Substitutions in a minibinder directed at ribosome maturation factor RimM

The target was RimM from Reichenbachiella, a factor in the maturation of the small ribosomal subunit; the sequence used may represent one domain of it.

Target sequence: MTVDDCYQIGHVIKTHGLKGEVQLFLDVDNPLAYQEMESMLVQQDDSLIPFFIEHLQISASKAIAKFEEVDDIEEAKVLVASQLYLPLSVLPDLEAGEYYLHQLVGMDLYDKDNYIGKVKELFEIGPQELISVIHQEKEVLIPLKDEIIKKVDIQNNRIDADIPDGLIDIYLEDEN

Starting binder, 75 residues: SPPISNLRLKEILKKVIKLVKALIKEGNSEELKELAEEAEKFADREDNDEEIKEMISKMMDIILKYLEEESEEEQ

This is the structural model for those sequences.
């Protein structure tokens, strides 16, 4: 399993108590989505080593974790500063209507039930994201906003939008 | 995903400037005219991706506001 198959989620900050617990920093968008994870990969030298979780208590971006086979402070000290990973295959399940941004690339975009094209790129432009779609051989840039993007259906690879009238037309008027 | 390149940011900026200019032709808005003038200053600049991103974001918000107002007036 290579680093490309894994997602970095944080690191071990310090030991916690005398019985093997550690404090983690979870460098992720929604730490609570990881509440039910059963294991994680801990980087030791050049290797990612699986550690199974007995207990995990998340508070904001920090957590107290008890790993199996880590039962005293000396064993916990070995883990301090270690980087933490998960396989991409175990990304947390999302609630209905939620999605990861990278999932949008390659999805079919519809505007008021009219097919526009496939999402080519997603750009993070400060506080906003823009979706790039090729429509009628022109690049159309659409803001990723709740007022515009109404539904994202991962299973059917479909995005339903309500794009403001006139926006697409302006891109189509561009000769080159 | 890799970070957006400066070249790509400038391509996006130029597209958004064209959108603003098209809206000026449809209406007489001083806000849009000032916005287009300000944005054109960034088109040839080197080396400030964050300022270009901020300008693109500001311009898109104004474009959407203008298009939304036109839609409401048609109703």
């Amino acid at each position: 399993m290579t680093v490309d198959d894994c997602y970095q989620i944080g690191h071990v900050i310090k030991t916690h108590g005398l019985k093997g617990e550690v404090q983690l920093f979870l460098d992720v968008d929604n730490p609570l989505a990881y509440q039910e994870m059963e294991s994680m990969l801990v980087q030791q030298d050049d290797s990612l080593i699986p550690f199974f979780i007995e207990h995990l208590q998340i508070s904001a971006s920090k957590a107290i974790a008890k790993f199996e086979e880590v039962d005293d402070i000396e064993e916990a000290k070995v883990l301090v500063a270690s980087q933490l990973y998960l396989p991409l295959s175990v990304l947390p399940d999302l609630e209905a209507g939620e999605y990861y941004l990278h999932q949008l690339v390659g999805m079919d975009l519809y505007d008021k039930d009219n097919y526009i094209g496939k999402v080519k790129e997603l750009f993070e432009i400060g506080p906003q994201e823009l979706i790039s779609v090729i429509h009628q051989e022109k690049e159309v840039l659409i803001p990723l906003k709740d007022e515009i993007i109404k539904k994202v259906d991962i299973q059917n690879n479909r995005i339903d939008a309500d794009i403001p009238d006139g926006l697409i037309d302006i891109y189509l008027e561009d000769e080159n | 995903s890799p970070p957006i390149s400066n070249l790509r940011l400038k391509e996006i900026l130029k597209k958004v400037i064209k959108l603003v200019k098209a809206l000026i032709k449809e209406g007489n808005s001083e806000e849009l005219k000032e916005l287009a003038e300000e944005a054109e200053k960034f088109a040839d600049r080197e080396d400030n991706d964050e300022e270009i991103k901020e300008m693109i974001s500001k311009m898109m918000d104004i474009i959407l506001k203008y298009l939304e107002e036109e839609s409401e007036e048609e109703q």

The site on RimM combined strands bearing Phe123, Ile125, Gln128, Glu139, Leu141 and Pro143 with a helical segment bearing Leu167, Ile170 and Tyr171, followed by an acidic tail. The binder faced it mainly with helices 1 and 3. All structures and effects on binding described here came from computation rather than experiment. Each trial was compared with the best design up to that point, termed the parent sequence.

1. The substitution I12M altered a helix 1 residue that rested against the target's Phe123 and Leu141. Predicted affinity was essentially unchanged, and the parent sequence was kept. Methionine preserved both contacts and also reached target Ile125, suggesting that this nonpolar patch accepted a longer chain without rewarding it.

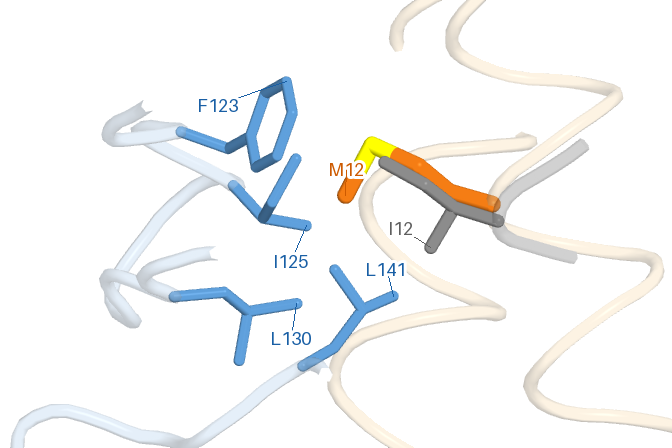
I12M, with the old side chain in gray, the new in orange, and target Phe123, Ile125, Leu130 and Leu141 in blue. Each close-up shows one of several predicted models, with close polar atoms joined by dashes; the discussion ignores those that don't recur across predictions.

2. I4T and R8S were made together. Ile4, in the binder's opening loop, and Arg8, in helix 1, both touched target Phe123; the arginine also formed salt bridges with target Glu121 and Glu139, near the like-charged Lys120. Predicted affinity was far lower. Neither new residue held a steady contact, and binder Ile12 lost target Leu141, although binder Leu7 now met Phe123. The short polar side chains probably could not replace the lost packing and charge pairing.

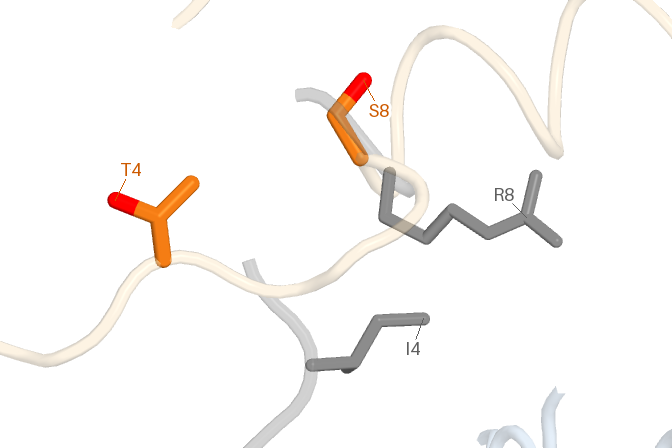
I4T and R8S, with the old binder overlaid on the new pose.

3. In helix 3, I56M and M60K replaced residues lying against the target's Ile125 and Pro143, respectively. The variant underperformed the parent sequence in silico. Both positions disengaged and the binder shifted, gaining some contacts elsewhere but losing others, including the salt bridge from its Lys15 to target Glu139. A charge on a nonpolar surface may have been responsible, though the two substitutions were not separated.

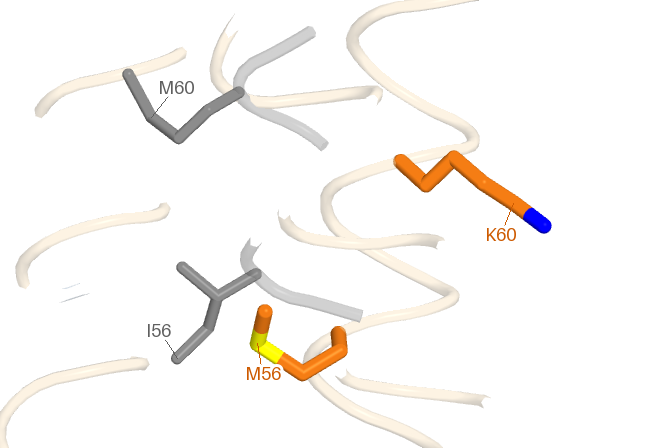
I56M and M60K, with the old binder overlaid on the new pose.

4. K18N exchanged a helix 1 lysine that formed a salt bridge with Asp174 in the target's tail. Predicted affinity was higher, and the substitution was carried forward. Asn18 lay against Asp174 and hydrogen-bonded to it, while binder Ser57 lost a backbone hydrogen bond to target Gln128. The compact amide may have fitted the tail better than the flexible lysine.

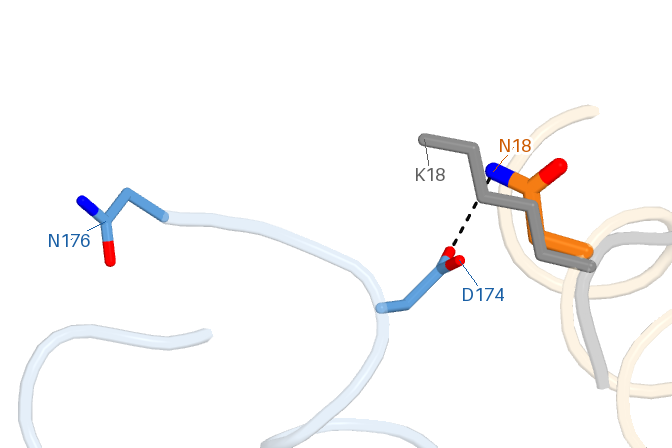
K18N beside target Asp174 and Asn176.

5. R8K and L19F changed two helix 1 residues: Arg8, which engaged the target's Glu121, Glu139 and Phe123, and Leu19, which contacted its Ile170 and Tyr171. In silico, this pair underperformed by a wide margin. Lys8 kept Phe123 and Glu139 but lost Glu121, and Phe19 retained only Ile170. Lysine probably spanned two carboxylates less readily than arginine, and the aromatic ring may have been too bulky; either could have contributed.

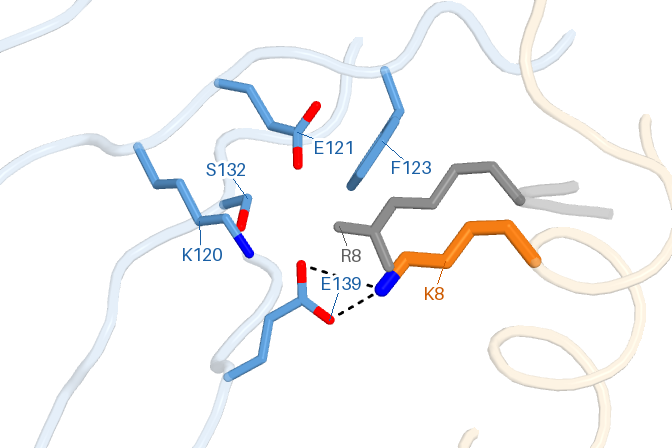
R8K among target Lys120, Glu121, Phe123, Ser132 and Glu139.

6. P2N altered a loop proline with no steady target contact, and L19A shortened the leucine facing target Ile170 and Tyr171. The variant outperformed the parent sequence in silico and replaced it. Ala19 still touched both residues, and binder Ala22 and Ile63 gained contact with Ile170, although binder Ile12 lost target Leu141 and binder Asn18 lost target Asp174. A small residue at position 19 plausibly let the target helix settle closer, consistent with the phenylalanine result, but a contribution from P2N could not be excluded.

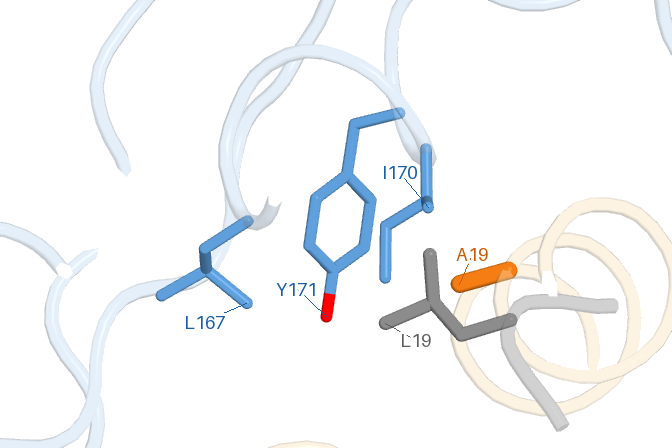
L19A facing target Leu167, Ile170 and Tyr171.

7. I12L returned to binder Ile12, which now touched only target Phe123. Predicted affinity stayed level, so isoleucine remained. Leucine regained target Leu141, yet, as with methionine, the position seemed indifferent to the exact shape of a sizeable nonpolar chain.

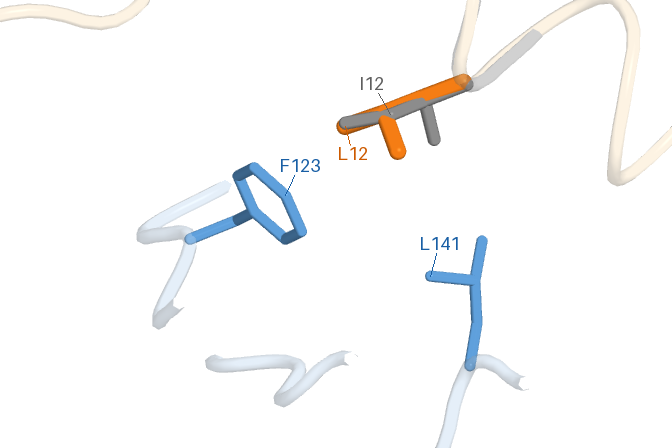
I12L near target Phe123 and Leu141, with the old binder overlaid on the new pose.

8. N18G and L23R were combined in helix 1, where Asn18 grazed target Glu175 and Leu23 leaned on target Ile170. The result was lower predicted affinity. Gly18 had no lasting contact, and Arg23 only brushed Ile170. Lost hydrophobic packing and the tendency of glycine to destabilize helices were both plausible causes.

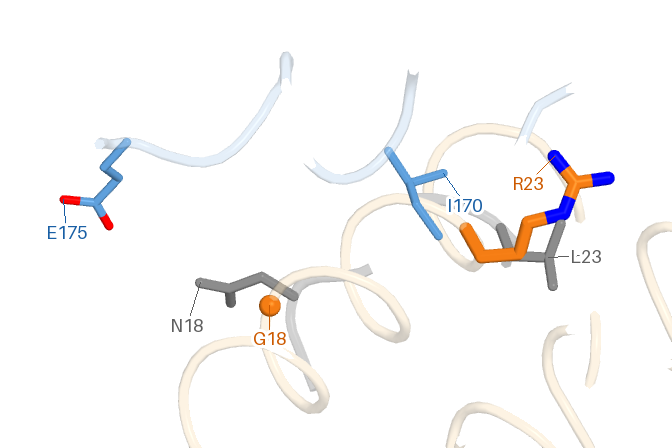
N18G and L23R with target Ile170 and Glu175.

9. K25N and E26D, further along helix 1, replaced a lysine hydrogen-bonded to target Asn176 and a glutamate close to the like-charged target Glu173. The variant performed about as well as the parent sequence in silico and was set aside. Neither new residue engaged the target, so losing a hydrogen bond may have offset relief from repulsion, or neither mattered much.

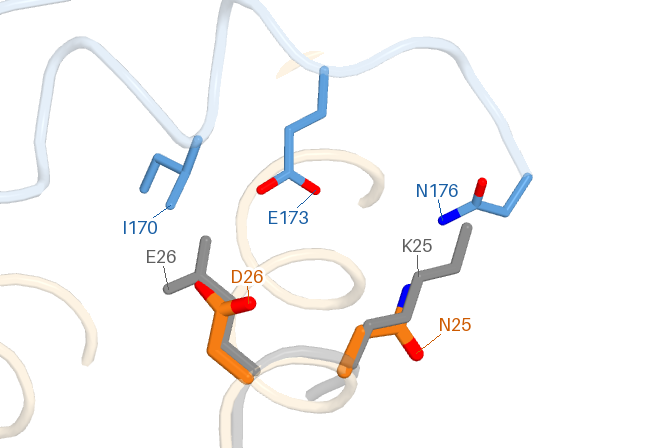
K25N and E26D with target Ile170, Glu173 and Asn176.

10. I63A trimmed the helix 3 isoleucine that had met target Ile170 since trial 6. Predicted affinity was lower. Alanine no longer reached the target, and this single substitution suggested that nonpolar bulk at position 63 helped to hold Ile170.

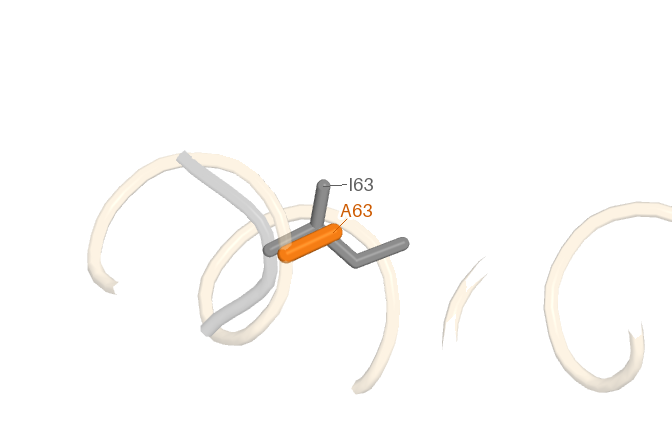
I63A, with the old binder overlaid on the new pose.

11. D47S changed a binder loop residue that had no steady partner on the target. No appreciable difference in predicted affinity followed, and aspartate was retained. Serine was equally uninvolved, as expected of a position outside the interface.

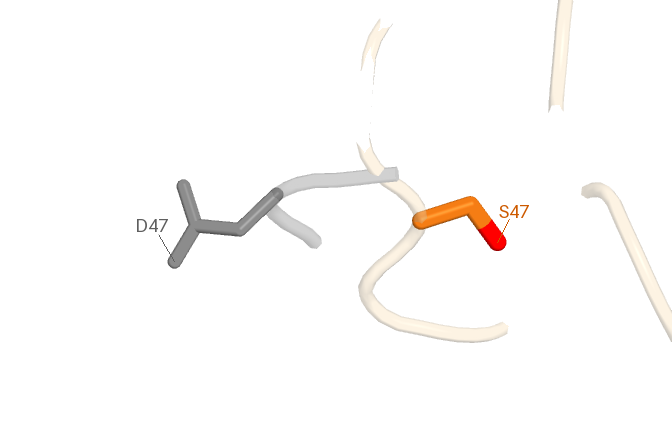
D47S, with the old binder overlaid on the new pose.

12. K15I and E26Q removed two charges from helix 1: Lys15 lay against target Glu139 in a salt bridge, and Glu26 sat near target Glu173. Predicted affinity was higher, and both substitutions entered the parent sequence. Ile15 still touched Glu139 and added the target's Leu141 and Tyr171, while Gln26 lightly contacted its Ile170. Nonpolar packing between the target's strand and helix may have outweighed the salt bridge, and reduced repulsion from the acidic tail may also have helped.

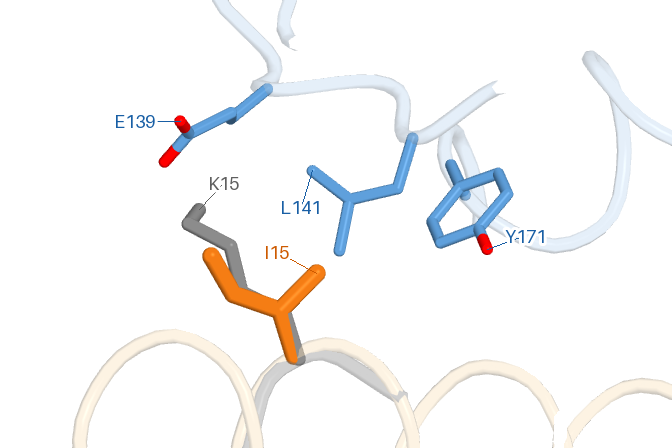
K15I with target Glu139, Leu141 and Tyr171, the old binder overlaid on the new pose.

13. K25R replaced binder Lys25, which by then had no persistent target contact. In silico, the variant was on a par with the parent sequence, which was kept. Arg25 formed a salt bridge with target Glu173, and binder Arg8 regained target Phe123. An ion pair with a presumably mobile, solvated tail may have been worth little.

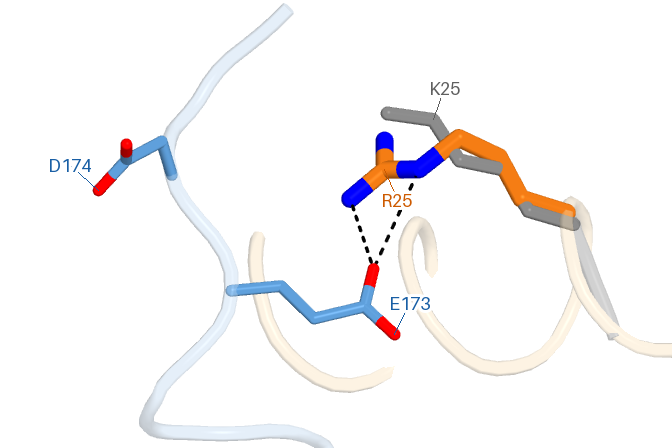
K25R beside target Glu173 and Asp174.

14. I15M and M60K altered binder Ile15, which touched target Glu139, Leu141 and Tyr171, and binder Met60, which lay on target Leu130 and Pro143. The pair underperformed in silico. Met15 lost Tyr171. Lys60 kept both neighbours and hydrogen-bonded to target Gln128, but binder Ser57 and Asp61 lost their own bonds to that glutamine. Together with trial 3, this suggested that lysine suited position 60 poorly, although it was never tested alone.

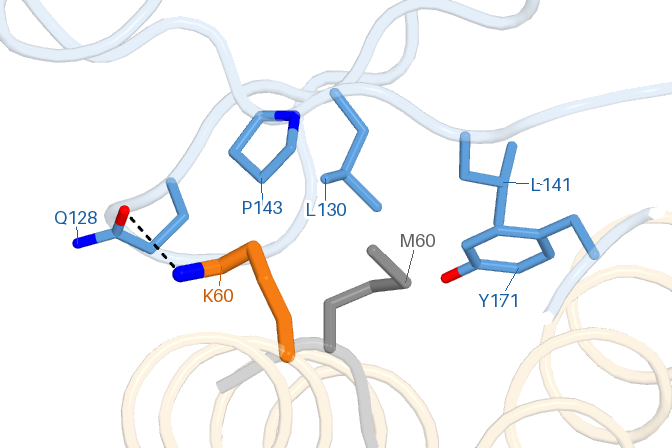
M60K among target Gln128, Leu130, Leu141, Pro143 and Tyr171.

15. N6K introduced a charge early in helix 1, where Asn6 made no regular contact with the target. Predicted affinity was much the same, and the substitution was not adopted. Lys6 likewise found no partner, and renewed contact between binder Arg8 and target Phe123 brought no evident benefit.

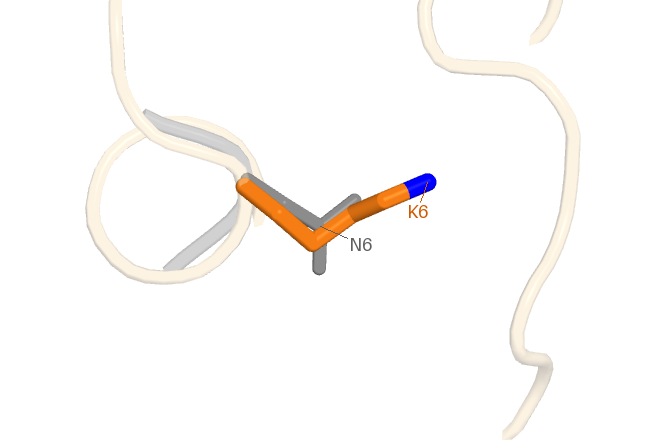
N6K, with no target residue near enough to be drawn.

16. S57N enlarged a helix 3 serine that made hydrogen bonds to target Gln128, one involving backbone. The variant roughly matched the parent sequence in silico, and serine stayed. Asn57 kept those bonds, added one to the backbone of target Ile125 and nestled against the target's Ile125, Pro127 and Gln128, while binder Leu64 lost target Pro143. The contacts did not clearly explain why no gain followed.

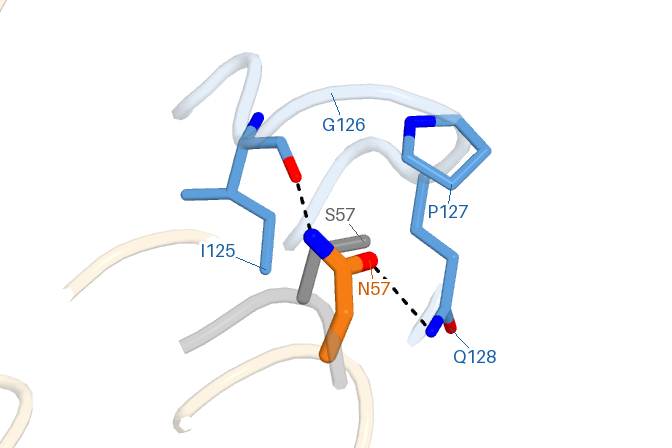
S57N with target Ile125, Gly126, Pro127 and Gln128.

The best design was that of trial 12, which carried P2N, K15I, K18N, L19A and E26Q and far outperformed the starting binder in silico. Its interface was predicted with confidence and included a hydrogen bond from binder Asn2 to target Asp4.

Final sequence: SNPISNLRLKEILKIVINAVKALIKQGNSEELKELAEEAEKFADREDNDEEIKEMISKMMDIILKYLEEESEEEQ

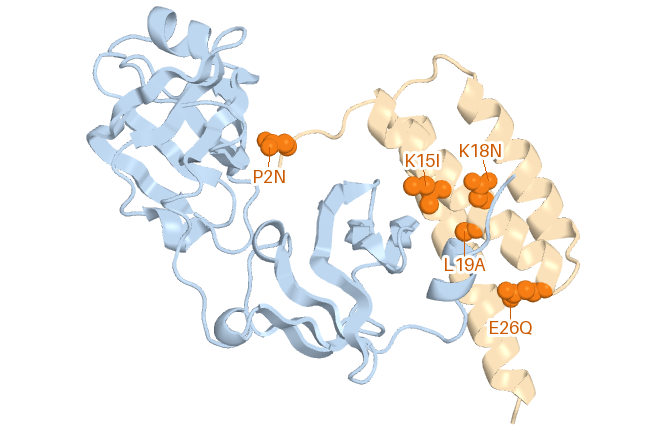
The final complex, with the target in pale blue, the binder in pale orange and the substituted side chains as orange spheres.

Overall, the predictions favored a nonpolar binder face edged by polar contacts. Against the target's strands, it comprised Ile4 and a sizeable hydrophobic residue at position 12 on target Phe123, with Arg8 pairing with target Glu121 and Glu139. Around the target's helix, the favored arrangement was Ile15 reaching Tyr171, a small Ala19, and Leu23 and Ile63 against Ile170, with neutral amides at binder positions 18 and 26 near the acidic tail. In helix 3, Ile56 covered target Ile125, Met60 covered target Leu130 and Pro143, and serine or asparagine at position 57 joined Asp61 in bonding to target Gln128.

The predictions disfavored alanine at binder position 63. With less certainty, because the substitutions came in pairs, they also disfavored replacing Arg8, an aromatic ring at position 19, glycine at 18, and positive charge at 23 or 60. Adding positive charge or a salt bridge at the periphery gave no predicted advantage.